# Mutations in a nanobody against a Corynebacterium A/B barrel protein

The target was the stress-response A/B barrel domain-containing protein from Corynebacterium.

Target sequence: MIRHVLMIRWKDSFTDDIRSKWVDGLEKLEANIPGLLKLIHGHDILKTEKSWDHVIIADFTSTEAIAVYNTHPLHEAIKPYSLPNAEEIAYVDFELP

Starting nanobody, numbered sequentially along the chain: EVQLLESGGGEVQPGGSLRLSCAASGSTSSLFGMSWYRQAPGKQREWVSTITDDGATAYAESVKGRFTISRDNAKNTLYLQMSSLRAEDTAVYYCARVDVGEDDDNLLEVYWGQGTLVTVKP

All structures and changes in binding were computed, not measured.

## A to F at position 56 and A to D at position 58

In simulations of the complex, this candidate bound far less favorably than the starting design, which remained the baseline. Both alanines, in CDR2, had rested on target P80, with A56 also meeting target Y81 and A58 target K79. No reliable pose emerged to show which mutation was responsible.

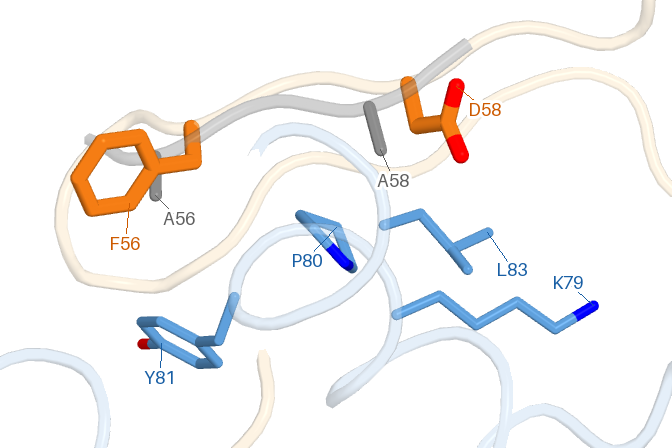
A to F at position 56 and A to D at position 58, with old side chains gray, new ones orange, and target K79, P80, Y81 and L83 blue. In every panel, a dashed line is a polar contact in that particular model; only those that persist from model to model count as bonds in the text.

## T to L at position 50 and T to V at position 57

Much weaker binding was computed for this CDR2 pair. Binder T50 had hydrogen-bonded to the backbone of target E76, which a leucine side chain cannot do. The pose shifted, leaving L50 against target P80 and Y81 and V57 grazing target I18.

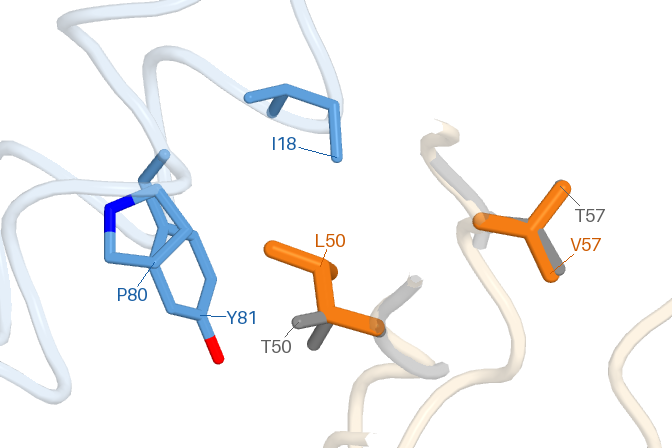
T to L at position 50 and T to V at position 57 near target I18, P80 and Y81, with the old binder overlaid on the new pose.

## F to Y at position 32 and N to D at position 106

With these mutations, predicted affinity rose, and both entered the baseline. In CDR1, F32 had contacted target G25, K28, L74 and A77, whereas Y32 kept only A77. D106 in CDR3 grazed target K28 and N32, and binder Y37 and A96 gained packing on target T71 and P73, respectively. Attraction between the aspartate and lysine may have helped, but neither mutation was tested alone.

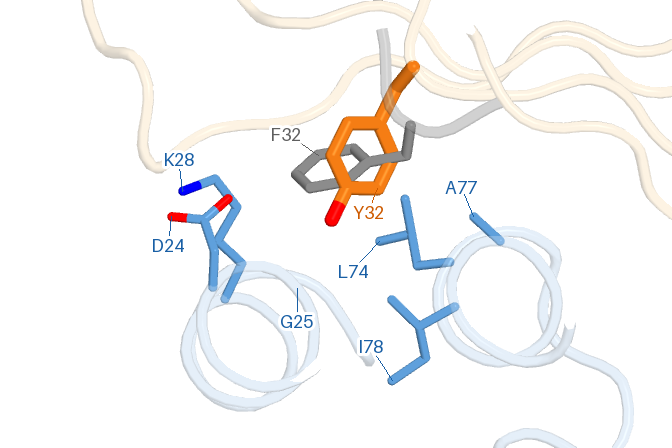
F to Y at position 32, with target G25, K28, L74 and A77.

## T to N at position 52 and Y to F at position 59

This candidate was expected to bind less tightly than the baseline. In CDR2, N52 kept the threonine's contacts with target P80 and Y81 and added a hydrogen bond to the backbone of target A77, while position 59 still only brushed target L83. Binder T50 lost its packing on target E76, which may have offset the added bond.

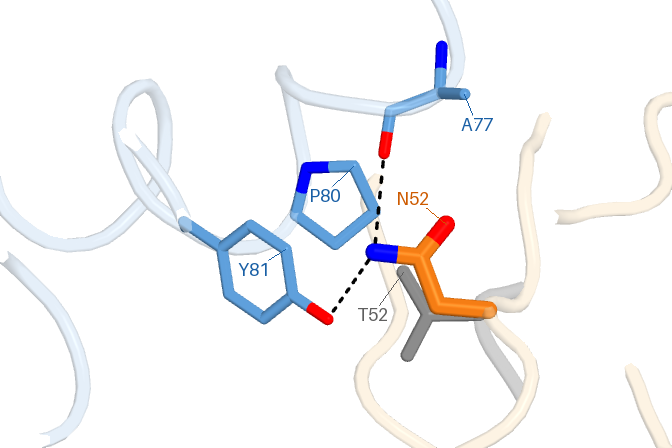
T to N at position 52, with target A77, P80 and Y81.

## Y to N at position 32 and D to N at position 54

The modelled variant associated far less readily than the baseline and had no dependable pose. Binder Y32 had lain against target A77, and D54 had formed a salt bridge with target K21 and a hydrogen bond with target Y81. Losing the ring, the charge or both could explain the result.

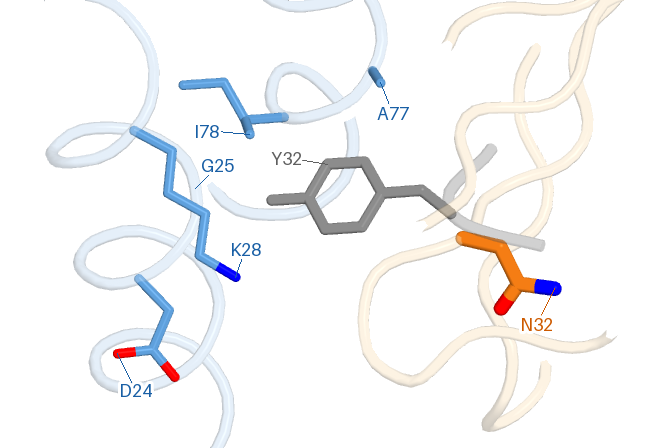
Y to N at position 32, with target K28, A77 and I78.

## L to R at position 107

Were the binder to take on this arginine, the predicted result would be a loss of binding. L107 in CDR3 had only skimmed target N32, and R107 skimmed target A31 and N32. Farther away, binder Y32 lost packing on target A77, and Y37 on target T71 and E76. The slight local contacts did not explain these losses.

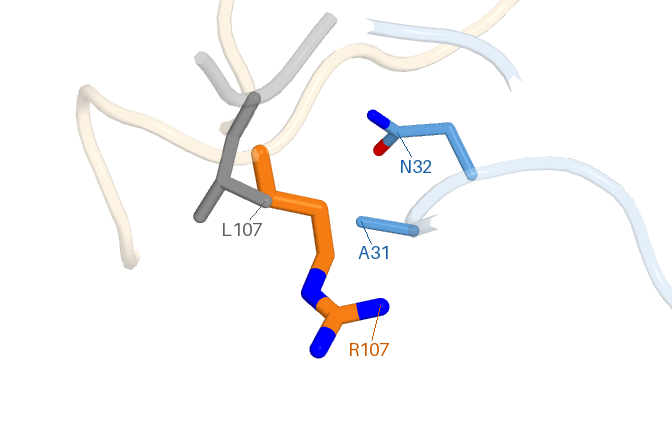
L to R at position 107, with target A31 and N32.

## T to K at position 57 and D to W at position 106

In simulations, this candidate bound about as favorably as the baseline and was not retained. Binder K57, like the threonine, hardly reached target P80 and P84. W106 lay against target E27 and K28 and made a backbone hydrogen bond to target N32, yet the added contact brought the pair no clear benefit.

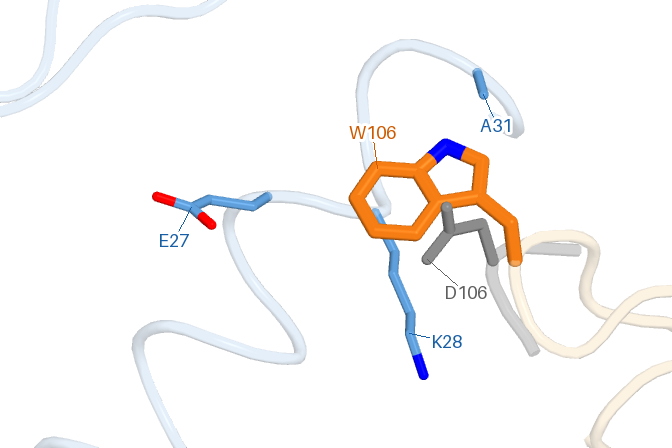
D to W at position 106, with target E27, K28 and A31.

## V to Y at position 98 and L to D at position 108

Computed binding was much weaker for this CDR3 pair. Both original residues had covered target L74. Y98 instead met target P73 and A77, while D108 lost the leucine's packing and its backbone hydrogen bond to target N32. Binder Y37 and T50 also lost their bonds to the target backbone. Uncovering a hydrophobic patch may have unsettled the wider interface.

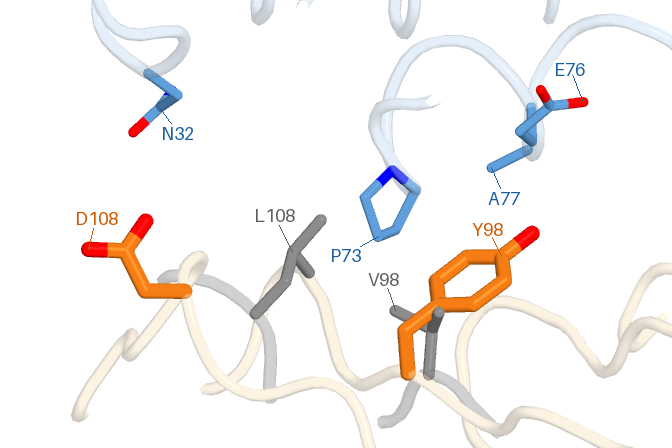
V to Y at position 98 and L to D at position 108 near target N32, P73 and A77, with the old binder overlaid on the new pose.

## A to Y at position 56 and L to Y at position 108

These two tyrosines raised the predicted affinity, and both joined the baseline. Binder Y56 kept target P80 and Y81 and extended to I18. Y108 preserved the leucine's contacts with target K28 and L74 and its backbone hydrogen bond to target N32, and now packed against that asparagine too. Binder Y32 gained target L74 and I78. The larger rings plausibly covered more surface, although their separate contributions were unresolved.

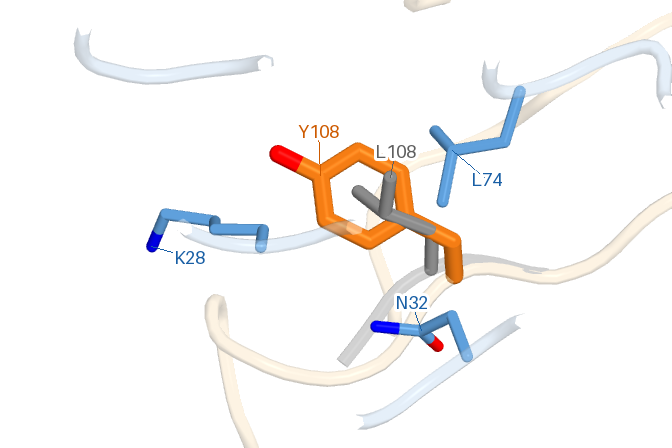
L to Y at position 108, with target K28, N32 and L74.

## T to V at position 50 and V to I at position 110

This candidate was expected to bind far less tightly than the baseline, and its pose was uncertain. Valine resembles threonine in shape but lacks the hydroxyl, so the bond to the backbone of target E76 was a likely casualty. Enlarging V110, a CDR3 residue that had rested on target P73, may also have mattered.

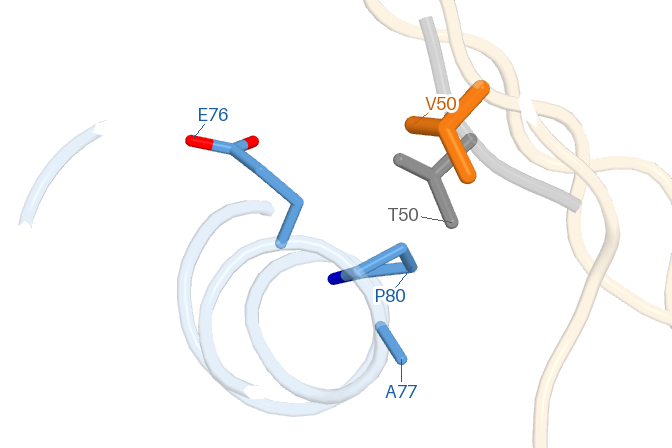
T to V at position 50, with target E76, A77 and P80.

## T to I at position 57

The isoleucine variant was predicted to associate far less readily than the baseline. Binder T57 had only brushed target P80 and P84, and I57 made no lasting contact. Elsewhere, binder Y37 and T50 lost their hydrogen bonds to the target backbone, although D105 gained a salt bridge with target K28. The effect appeared indirect, perhaps through the seating of CDR2.

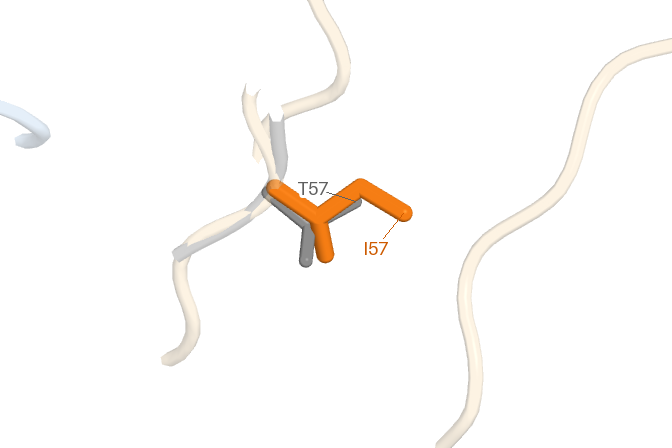
T to I at position 57, with the old binder overlaid on the new pose and no target residue near enough to draw.

## Y to E at position 56

Were glutamate to replace this tyrosine, a large loss of binding would be expected. E56 still met target P80 and Y81 but no longer reached I18, and binder Y37 lost its bond to the backbone of target T71. A carboxylate probably suited this largely nonpolar patch less well than alanine or tyrosine.

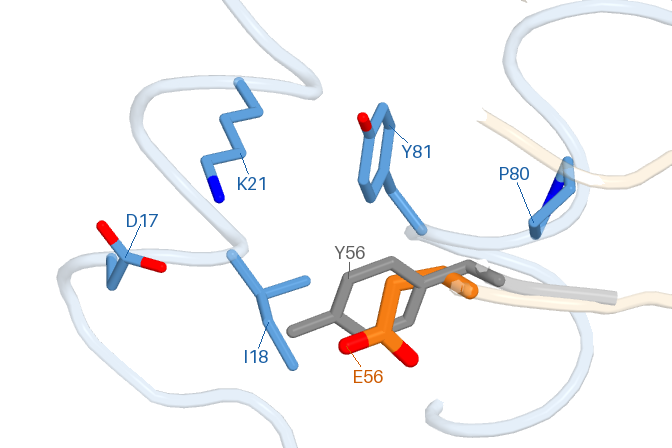
Y to E at position 56, with target D17, I18, P80 and Y81.

## T to F at position 52 and L to T at position 107

In simulations, this candidate bound far less favorably than the baseline and could not be placed reliably. Binder T52 had sat against target P80 and Y81, where a phenyl ring may not have fitted. Position 107 had already proved sensitive despite little contact, so either mutation could have contributed.

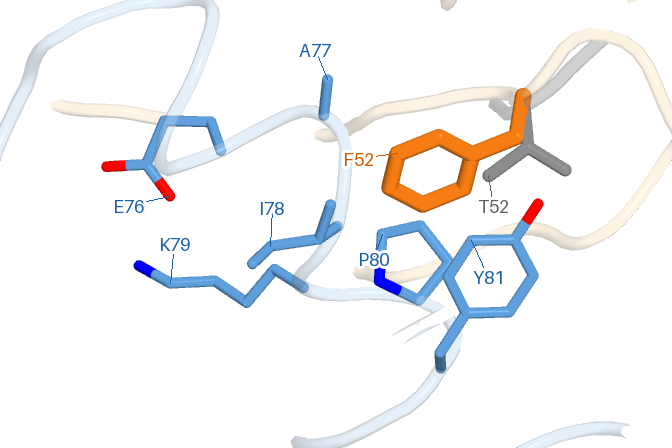
T to F at position 52 near target A77, P80 and Y81, with the variant overlaid on the earlier pose.

## A to F at position 58 and Y to F at position 108

Much weaker binding was computed for the two phenylalanines. Binder F108 reproduced the tyrosine's contacts, whereas F58 exchanged target K79 for L83. Framework W47 lost both of those target residues, and T50 lost its bond to target E76. This suggested crowding at position 58, without isolating it.

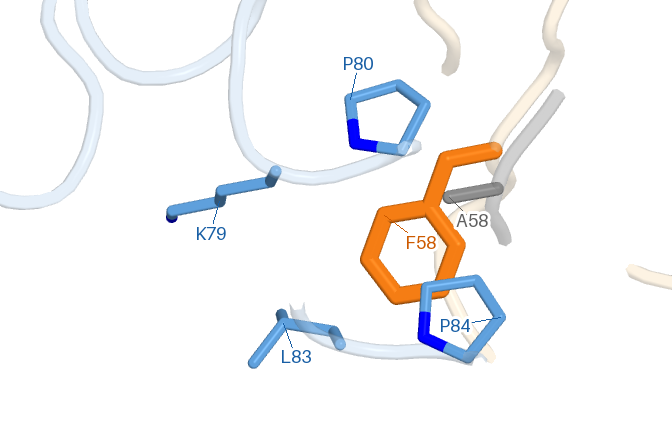
A to F at position 58, with target K79, P80, L83 and P84.

## T to W at position 52 and V to I at position 110

With these mutations, predicted affinity fell sharply, and no trustworthy pose was found. Tryptophan may have been too large for the space beside target P80 and Y81. However, binder I110, replacing a valine on target P73, had also featured in an earlier large loss.

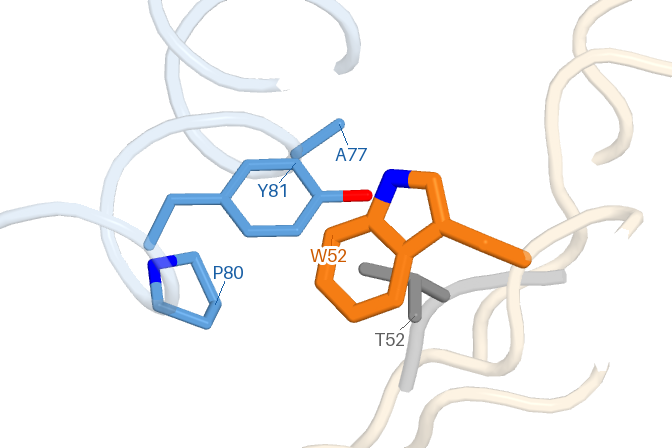
T to W at position 52, with target A77, P80 and Y81.

## D to E at position 54 and Y to Q at position 108

This candidate was expected to bind less tightly than the baseline. Binder E54 kept the hydrogen bond to target Y81 but not the salt bridge with target K21, suggesting that length mattered as well as charge. Q108 retained target N32 and L74 but lost K28. Binder Y37 switched its hydrogen bond from target T71 to E76.

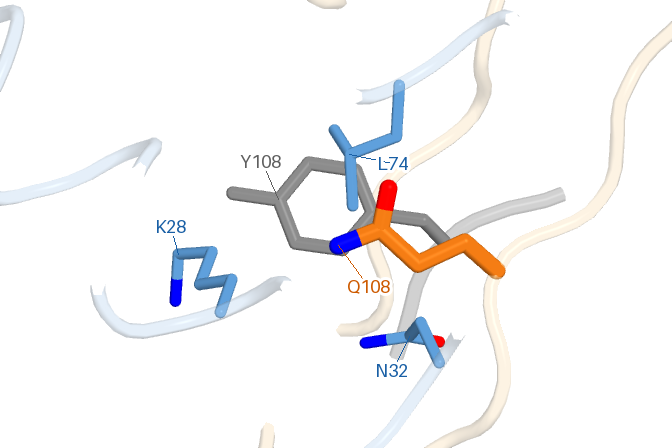
Y to Q at position 108, with target K28, N32 and L74.

## G to A at position 33

The alanine variant was predicted to associate more readily than the baseline and replaced it. G33 in CDR1 had made no persistent contact, whereas A33 rested against target A77. The added methyl group probably filled a small gap and may also have stiffened the loop.

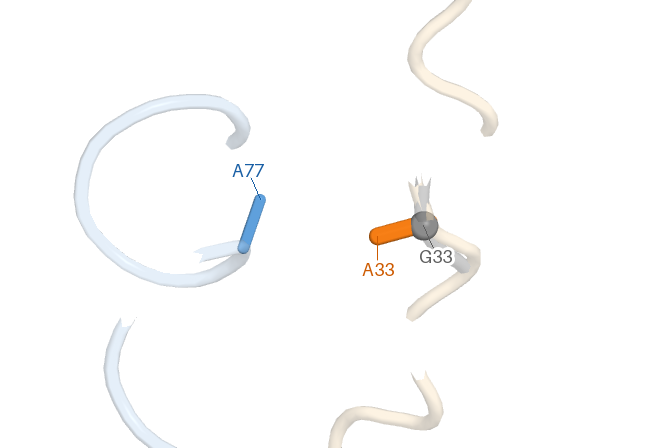
G to A at position 33, with target A77.

## T to F at position 50 and A to V at position 58

Were the binder to adopt both mutations, the predicted result would be a large loss of binding. No convincing pose emerged. Binder T50 and A58 had both fitted against target P80, so added bulk may have held the helix away. Phenylalanine also lacked the hydroxyl needed to bond to target E76.

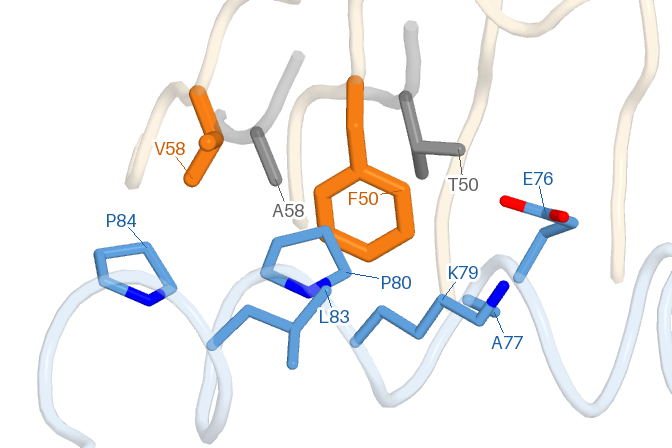
T to F at position 50 and A to V at position 58, with target E76, A77, K79 and P80.

## The resulting design and the target's preferences

The best design carried F to Y at position 32, G to A at position 33, A to Y at position 56, N to D at position 106 and L to Y at position 108. It was predicted to bind far better than the starting nanobody, with a confidently modelled interface.

Final sequence: EVQLLESGGGEVQPGGSLRLSCAASGSTSSLYAMSWYRQAPGKQREWVSTITDDGYTAYAESVKGRFTISRDNAKNTLYLQMSSLRAEDTAVYYCARVDVGEDDDDLYEVYWGQGTLVTVKP

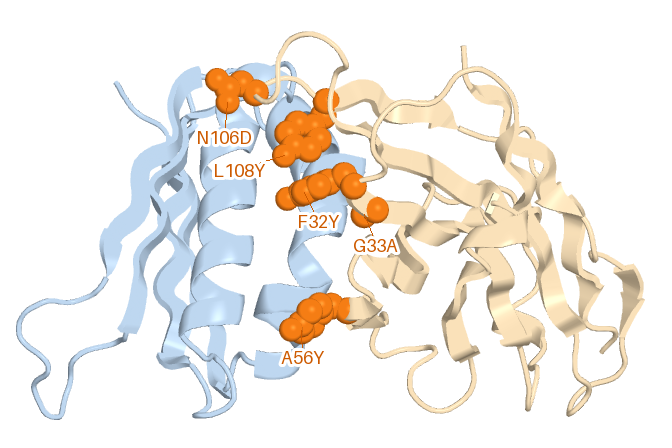
The final complex, with the target pale blue, the binder pale orange and side chains that differ from the start as orange spheres.

The predictions favored compact side chains against the mostly helical target stretch from T71 to P84. Binder A33 met target A77, and binder T50, T52 and A58 surrounded target P80, with W47 alongside. Binder A96, V98, V110 and W112 covered target P73. The favored polar anchors were binder Y37 and T50, bonded to the backbone of target T71 and E76, and binder D54, paired with target K21 and Y81.

Tyrosines were favored at binder position 32, against target L74, A77 and I78, at position 56, reaching target I18, and at position 108, across target K28, N32 and L74. Each arrived with a second mutation, as did binder D106, which ultimately joined Y108 in backbone hydrogen bonding to target N32.

Single mutations argued against glutamate at binder position 56, isoleucine at 57 and arginine at 107. On the less certain evidence of paired mutations, the predictions also disfavored removing the hydroxyl at 50, enlarging 52, 58 or 110, replacing the aspartate at 54, and placing aspartate or glutamine at 108.